# Substitutions in a nanobody against a YcfA-like protein

The target is a bacterial YcfA-like protein, possibly a single domain of it.

Target sequence: MWYYNFVTKRQKRLEKVRNNPKNVRFEELDQLLLEFGFKRRQPRSGSSHFIYIRGQLRLTIPMNRPHLREVYVKSVVKLLDEIENE

Starting nanobody, numbered sequentially: EVQLVESGGGLVRAGGSLRLSCAASLRGYKLSDLSAGWFRQDPGKEREFVAAISGSSGSTSYPDSVKGRFTISKDNARNAVYLQMNNLKPEDTAVYYCAVDLAEDSPDFDITYWGQGTQVTVSS

This is the structural model for those sequences.
Amino acid sequence: MWYYNFVTKRQKRLEKVRNNPKNVRFEELDQLLLEFGFKRRQPRSGSSHFIYIRGQLRLTIPMNRPHLREVYVKSVVKLLDEIENE
Amino acid sequence: EVQLVESGGGLVRAGGSLRLSCAASLRGYKLSDLSAGWFRQDPGKEREFVAAISGSSGSTSYPDSVKGRFTISKDNARNAVYLQMNNLKPEDTAVYYCAVDLAEDSPDFDITYWGQGTQVTVSS
Repeated sequence: MWYYNFVTKRQKRLEKVRNNPKNVRFEELDQLLLEFGFKRRQPRSGSSHFIYIRGQLRLTIPMNRPHLREVYVKSVVKLLDEIENE
Repeated sequence: EVQLVESGGGLVRAGGSLRLSCAASLRGYKLSDLSAGWFRQDPGKEREFVAAISGSSGSTSYPDSVKGRFTISKDNARNAVYLQMNNLKPEDTAVYYCAVDLAEDSPDFDITYWGQGTQVTVSS
């Protein structure tokens, strides 16, 4: 397939996260948000919450190790699916 | 796509009333499931919480500065959020913003969508 490109890689990453929301590391979700055009803001010293901004959207995501909580991942995937369908 | 459009602002004399509306376009979401709120901001100051309505319980919350004068409501059939403002005072002058929480009852996690704002000016 000749058009295996950035869009294809981003879509495969979203699909991977969608299909396995219990095993998503912070770094994976962070990368996906950045690929969708969110800008990450550094948390205050000592805070485990990261802020992402894209236009009128603001996400506040608590860092969890080794994986993010499933509910956070599912909510973000739903949001990204709606953005992709714009 | 999510869009929030506020309307109903304007110039009103002290003691008057205004009703703000927030028309929500919420593809993929149901307003009945979402918490919504109103915030206000003066130039050069931080955004101030004004009112909230919980999606799950319908419970409302207000700061003391507006309690008894302002009422938030939702019309889920029309996808609209309202703020009834009575007995307005000059200190209520601000840009008012509608907001919804797209995270659907997630207590430790926020996905906030903000409207563009509507100006309310209360003259003496």

All structures and binding outcomes here come from a model, and none has been measured.

## Step 1: S106N/F109V/I111P

The starting design is the first template. In its CDR3 loop, S106 grazes target V71, F109 packs against target T60, I61, P62, Y72, S75 and V76, and I111 rests on target L59, S75 and L79.

Once S106N/F109V/I111P is made, the predicted interaction is undermined, and no reliable pose emerges. Valine offers less surface than phenylalanine, and proline constrains the backbone, but the effects cannot be separated.

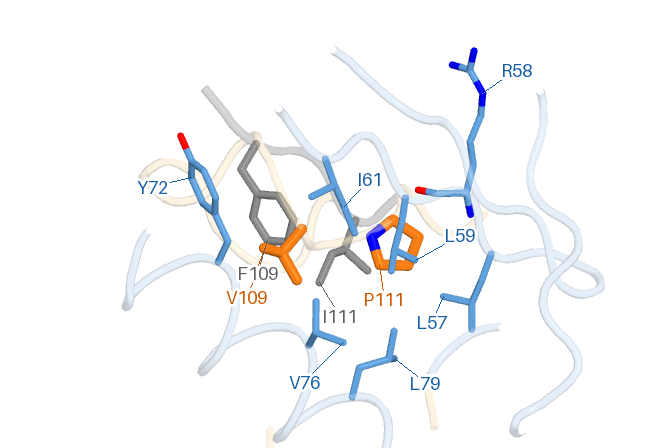
F109V/I111P overlaid on the template pose near target L59, I61 and Y72, with old side chains gray, new ones orange and target residues blue. Each close-up shows one of several predicted models, with close polar atoms joined by dashes; the text counts only contacts that most of the models share.

## Step 2: L102K/D108F/D110T

Binder L102 brushes target L57 and L79, while D108 lightly touches target H49, P62 and Y72. Binder D110 forms a backbone-to-backbone hydrogen bond with target T60.

This mutant is expected to bind less avidly than the template. Its placement is uncertain. A charge beside the target's leucines is one possible cause.

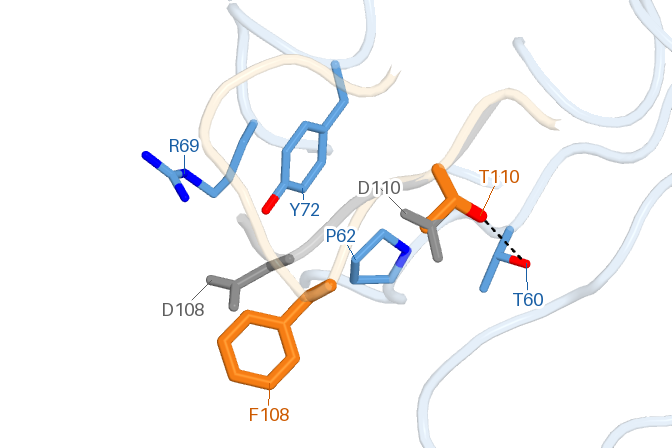
D108F/D110T near target T60, P62 and Y72.

## Step 3: L102V/D108T/D110E

The same binder positions change: L102 and D108 at the fringe of the interface, and D110 paired with target T60.

After L102V/D108T/D110E, the binder is predicted to bind more loosely. These changes are milder, yet the model cannot settle on a pose, and no single cause stands out.

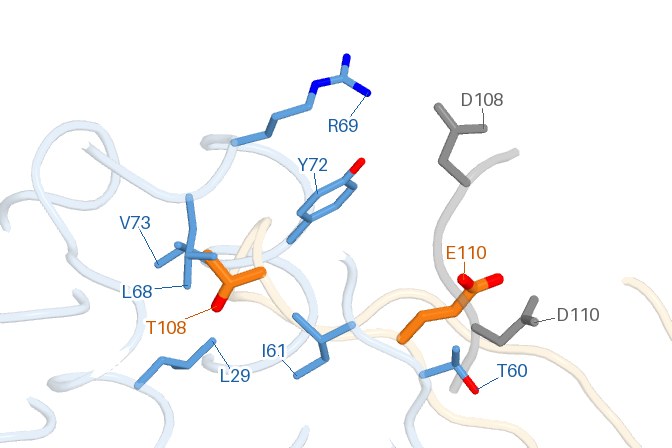
D108T/D110E overlaid on the template pose near target T60, R69 and Y72.

## Step 4: D108G

Binder D108, in slight contact with target H49, P62 and Y72, loses its side chain.

With D108G, the modelled interaction weakens and lacks a dependable pose. Such light contacts do not explain the loss.

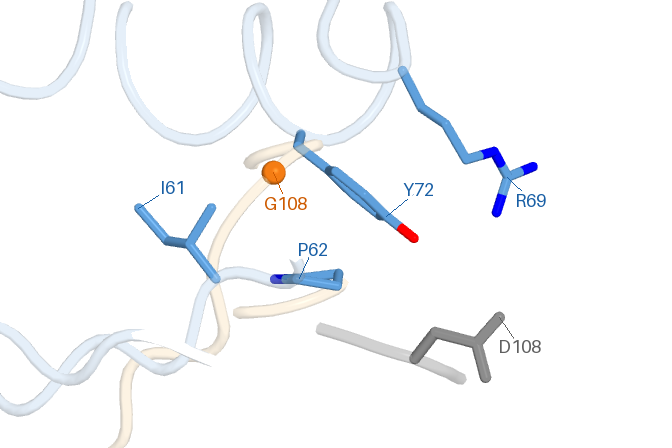
D108G overlaid on the template pose near target P62, R69 and Y72.

## Step 5: G28D/D108G

The glycine at binder position 108 is now combined with a change in CDR1, where G28 hydrogen-bonds through its backbone to target K78.

The G28D/D108G mutant is expected to bind less avidly than the template. It has no clear docking position, so an acid near the target's lysine does not appear to rescue D108G.

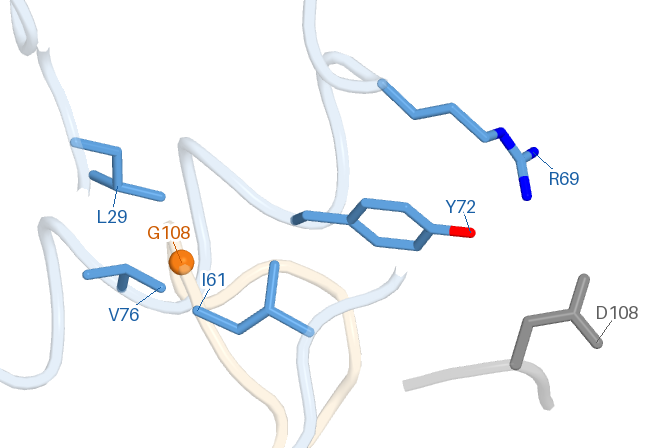
D108G overlaid on the template pose near target I61, R69 and Y72.

## Step 6: F109D

Binder F109 lies between the target's T60–P62 stretch and the helix bearing Y72, S75 and V76.

After F109D, predicted binding is looser, with no trustworthy pose. Aspartate probably cannot replace the ring's packing, and burying its charge would mean stripping away water at a cost.

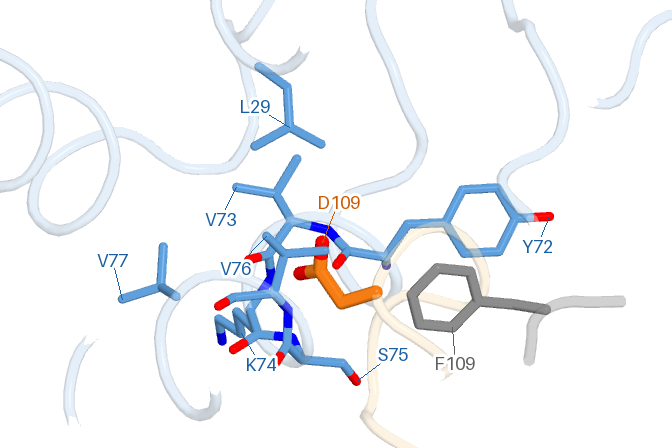
F109D overlaid on the template pose near target Y72, S75 and V76.

## Step 7: E104G/F109D/T112Y

Besides the packed ring of F109, this changes binder E104, which has no lasting target contact, and T112, whose backbone pairs with that of target R58.

Once these substitutions are made, the computed interaction is undermined, and the pose is unresolved. F109D alone may account for that, so we learn little about its partners. The starting design remains the template.

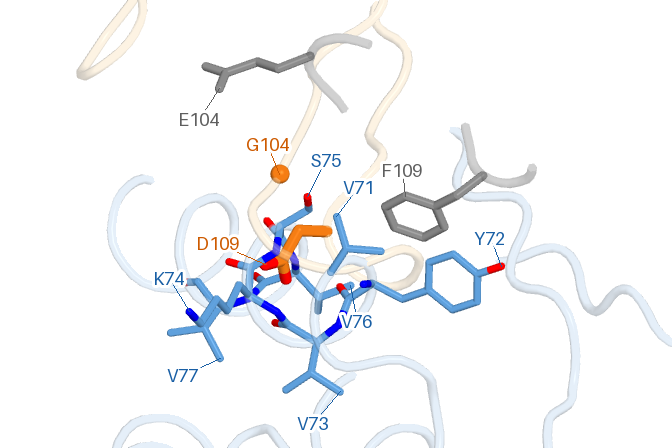
F109D/E104G overlaid on the template pose near target Y72, S75 and V76.

## Step 8: T112K

Binder T112 meets the target's strand through a backbone hydrogen bond with R58.

The T112K mutant is expected to bind far more avidly, and it becomes the template. K112 keeps the backbone bond, binder D110 adds a hydrogen bond to target T60, and binder E1 approaches the like-charged target E86. The lysine itself gains no contact, so its benefit may be indirect, perhaps through the shape of the loop.

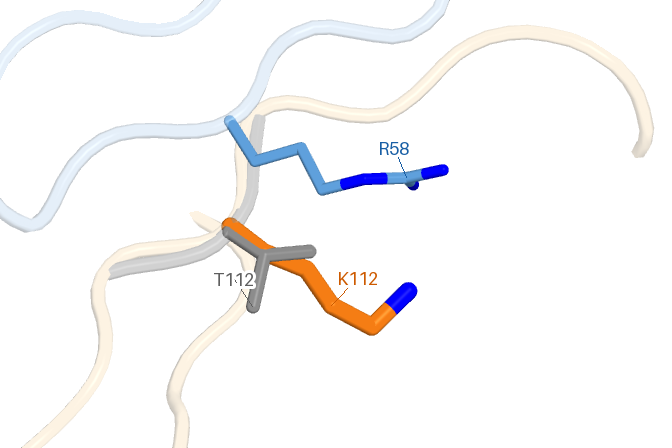
T112K beside target R58.

## Step 9: L102Q/Y113R

Binder L102 skims target L57 and L79, and Y113 packs against target Q56 and L57.

After L102Q/Y113R, the binder is predicted to bind much more loosely, and no convincing pose is found. Both substitutions put strongly polar groups near target L57, which plausibly prefers nonpolar neighbors.

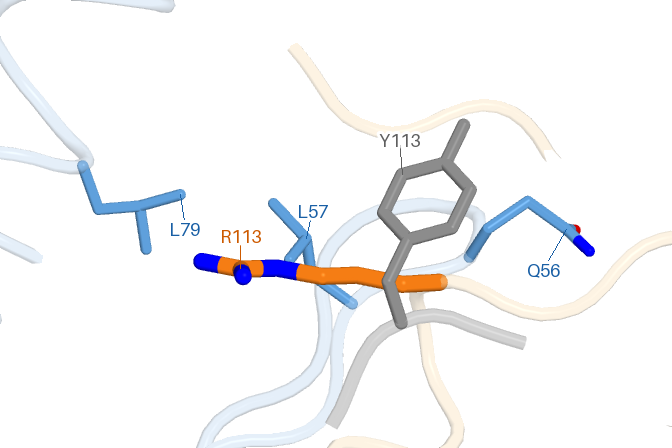
Y113R overlaid on the template pose near target Q56, L57 and L79.

## Step 10: I111Y

In the template, binder I111 nestles among target L59, S75, V76 and L79.

Once I111Y is made, the predicted interaction is severely undermined, leaving no reliable pose. This largely nonpolar space between strand and helix is probably too tight for a rigid ring tipped with a hydroxyl.

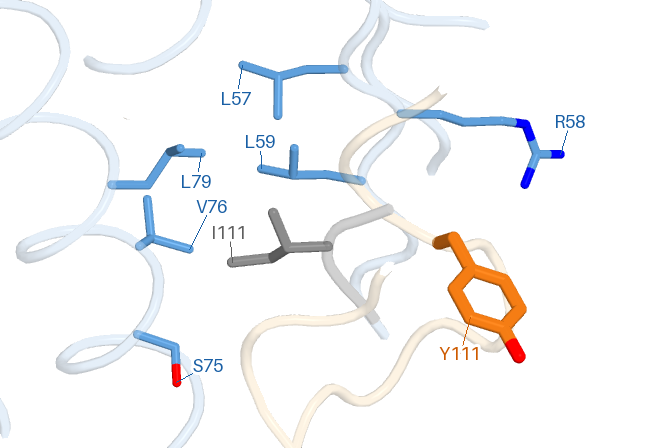
I111Y overlaid on the template pose near target L59, V76 and L79.

## Step 11: D108G/D110G

Binder D108 now packs on target H49 and P62, with a backbone hydrogen bond to H49. Binder D110 holds target T60 through both backbone and side chain.

The D108G/D110G mutant is expected to bind more avidly, and it becomes the template. G110 retains the backbone pairing, while G108 only grazes target H49 and T60–P62. Shedding acids or freeing the backbone may help the loop settle. D108G was a predicted loss on its own in step 4, so its effect may depend on the surrounding sequence.

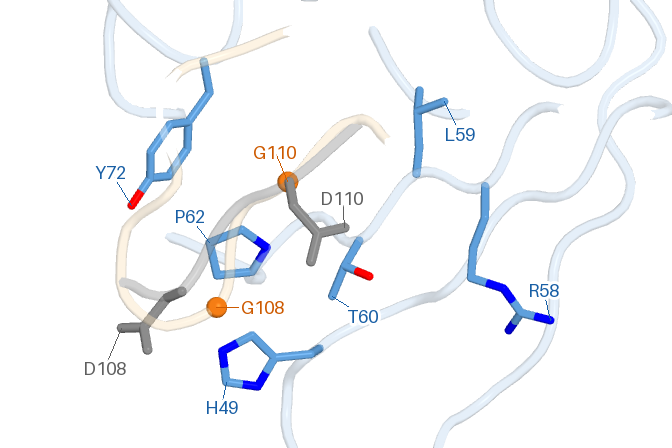
D108G/D110G near target H49, T60 and P62.

## Step 12: G28L/G108H/Y113L

Binder G28 bonds through its backbone to target K78, G108 skims target H49 and T60–P62, and Y113 lies against target Q56 and L57.

After G28L/G108H/Y113L, the binder is predicted to bind more tightly, and all three substitutions enter the template. L28 keeps the K78 bond, adds a backbone bond to target E82 and packs on target D81 and E82. H108 remains peripheral, and L113 covers the same residues as the tyrosine.

Binder V2 now packs on target L57, I83 and E86, although binder W114 and G115 each lose a hydrogen bond to target Q56. Broader packing along the helix plausibly drives the gain, but no one substitution can take the credit.

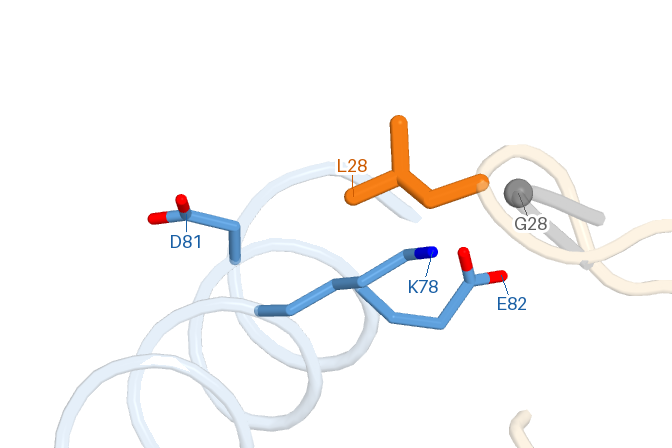
G28L beside target K78, D81 and E82.

## Step 13: G110F

Binder G110 contributes a backbone pairing with target T60.

With G110F, the modelled interaction is undermined. The pairing survives and the ring packs on T60, so the contacts do not explain the decline. Extra contact need not mean a better design.

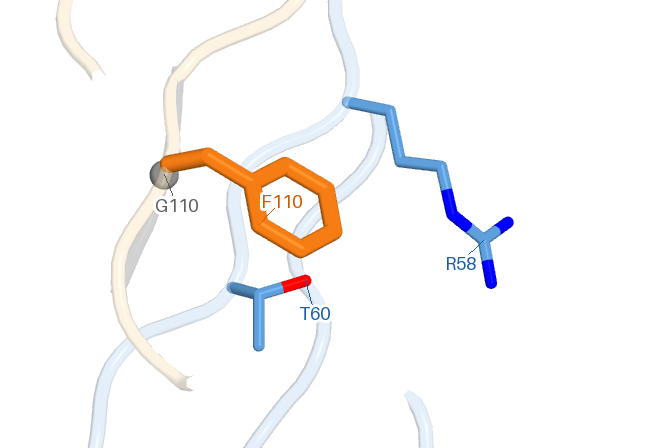
G110F near target R58 and T60.

## Step 14: L102R

Binder L102 sits just within reach of target L57 and L79.

The L102R mutant is expected to bind far less avidly than the template, and its placement is uncertain. A long, charged side chain probably disturbs this nonpolar edge or the loop itself. Lysine, glutamine and even the smaller valine also appeared only in losing variants, though never alone.

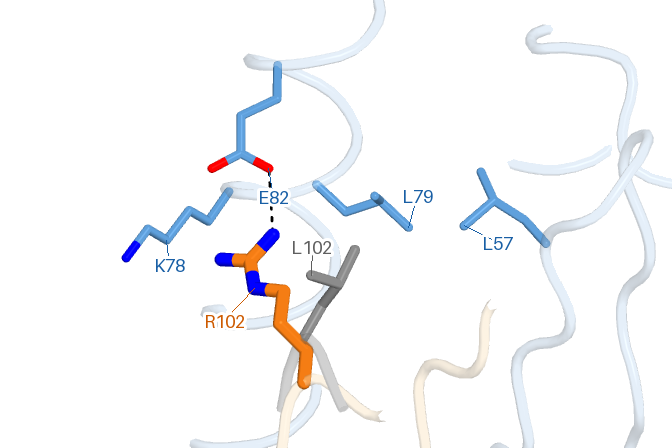
L102R near target L57, K78 and L79.

## Step 15: R27P/Y29E/I111M

Binder R27 hydrogen-bonds to target D81 and E82 and packs on target N85. Binder Y29 lies against target K78 and E82 and bonds to the backbone of target L79. Binder I111 occupies the space beside target L59, S75, V76 and L79.

After R27P/Y29E/I111M, predicted binding is much looser. M111 keeps the isoleucine's contacts, but P27 and E29 make no lasting ones, and binder V2 loses its packing. New contacts from binder Q3 and L4 to target Q56, and from H108 to target P62, do not compensate. The loosened CDR1 is the likeliest cause.

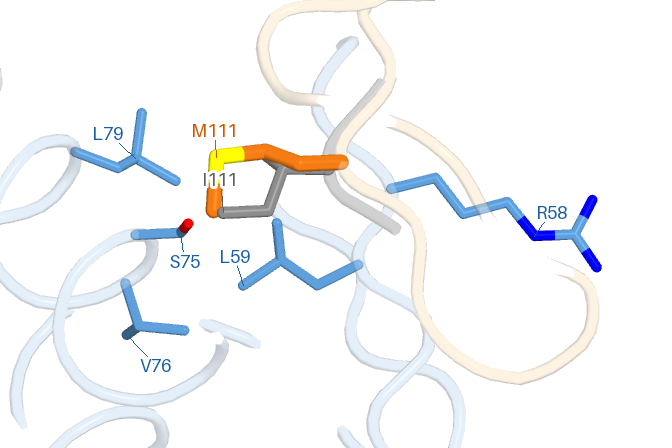
I111M among target L59, S75, V76 and L79.

## Step 16: F109Y/L113Y

Binder F109 packs against target I61, P62, Y72, S75 and V76, and L113 against target Q56 and L57.

Once F109Y/L113Y is made, the predicted interaction is badly undermined, with no dependable pose. Earlier templates accommodated Y113, so suspicion falls on burying a hydroxyl at 109, although this pair cannot prove it.

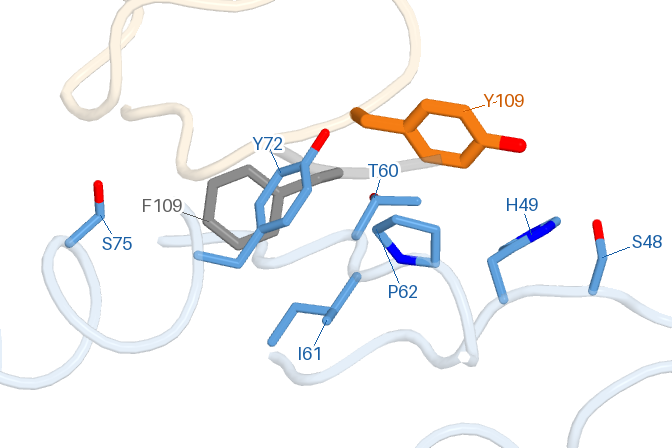
F109Y near target I61, P62 and Y72.

## Step 17: L26H/F109W

Binder L26 packs on target E82, and F109 fills its site between target I61 and the helix.

The L26H/F109W mutant is expected to bind much less avidly than the template. W109 reaches the same residues as phenylalanine, but H26 leaves E82 and merely brushes target E86, while binder V2 loses its packing. Either the disturbed helix contacts or the larger ring could be responsible.

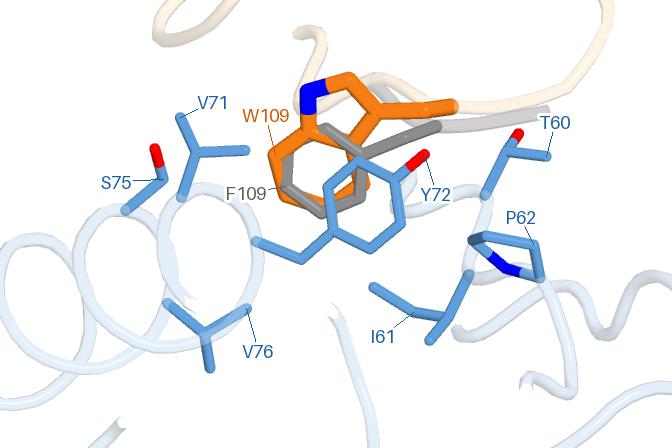
F109W among target I61, P62, Y72 and V76.

## Step 18: G110R

Binder G110, paired with the backbone of target T60, receives a long, positive side chain.

After G110R, the binder is predicted to bind about as before, and the template keeps glycine. The pairing persists. Binder D105 gains a salt bridge to target R69 and packing on Y72, and binder L4 bonds to target Q56, while binder R27 loses its bond to target D81. These shifts may roughly cancel.

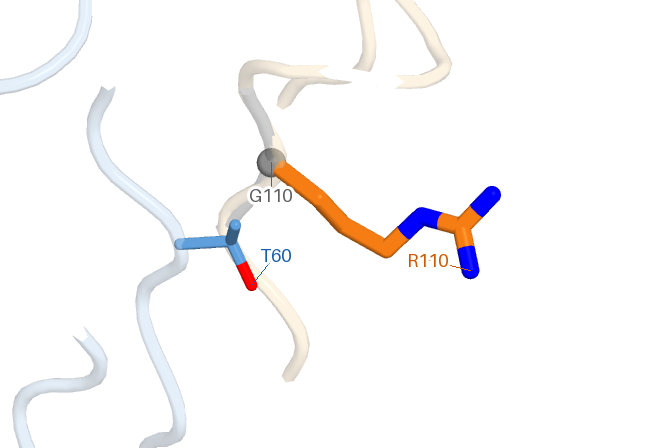
G110R beside target T60.

## Step 19: L28G/E104G/G110D

Binder L28 engages target K78, D81 and E82, E104 has no stable contact, and G110 pairs with target T60.

Once L28G/E104G/G110D is made, the computed interaction is greatly weakened. D110 regains its extra bond to T60 and G104 stays out of contact, but G28 keeps only the K78 bond, and binder V2 loses its packing. This supports a role for L28 without isolating it.

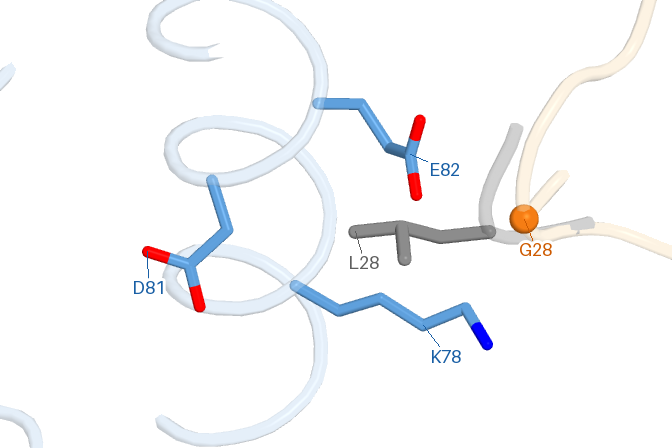
L28G beside target K78, D81 and E82.

## What the target wants from a binder

The best design is the template from step 12, carrying G28L, D108H, D110G, T112K and Y113L. It is predicted to bind far better than the start, with a confidently modelled interface.

Final sequence: EVQLVESGGGLVRAGGSLRLSCAASLRLYKLSDLSAGWFRQDPGKEREFVAAISGSSGSTSYPDSVKGRFTISKDNARNAVYLQMNNLKPEDTAVYYCAVDLAEDSPHFGIKLWGQGTQVTVSS

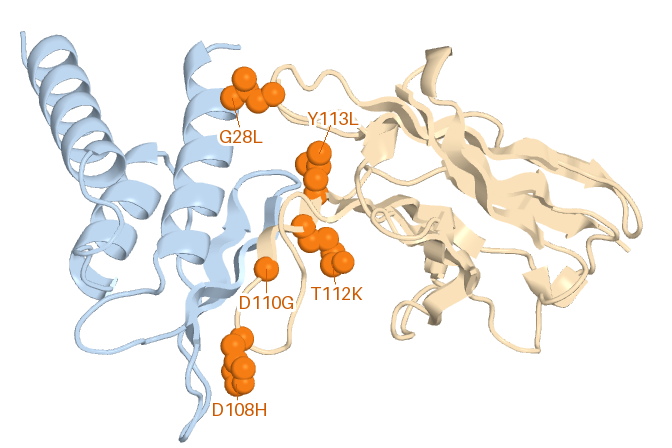
The final complex, with the target pale blue, the binder pale orange and side chains that differ from the start as orange spheres.

The predictions favor a CDR3 that runs along the target's strand, with the backbones of binder 110, 112 and 114 bonding to target T60, R58 and Q56. Lysine is preferred to threonine at 112, and glycine or arginine to phenylalanine at 110. Between these positions, the binder needs well-fitted nonpolar side chains: phenylalanine at 109 against target I61, P62, Y72 and V76, isoleucine at 111 against target L59 and L79, and leucine at 113 against target L57.

They also favor a second grip on the target's C-terminal helix. Binder L26, R27, L28 and Y29 supply packing and hydrogen bonds across target K78 to N85, while binder V2 covers target L57, I83 and E86.

The clearest things to avoid in these models are an acid at binder 109, a bulky aromatic at 111 and arginine at 102. Changes that pull CDR1 and V2 away from the helix also accompany large predicted losses.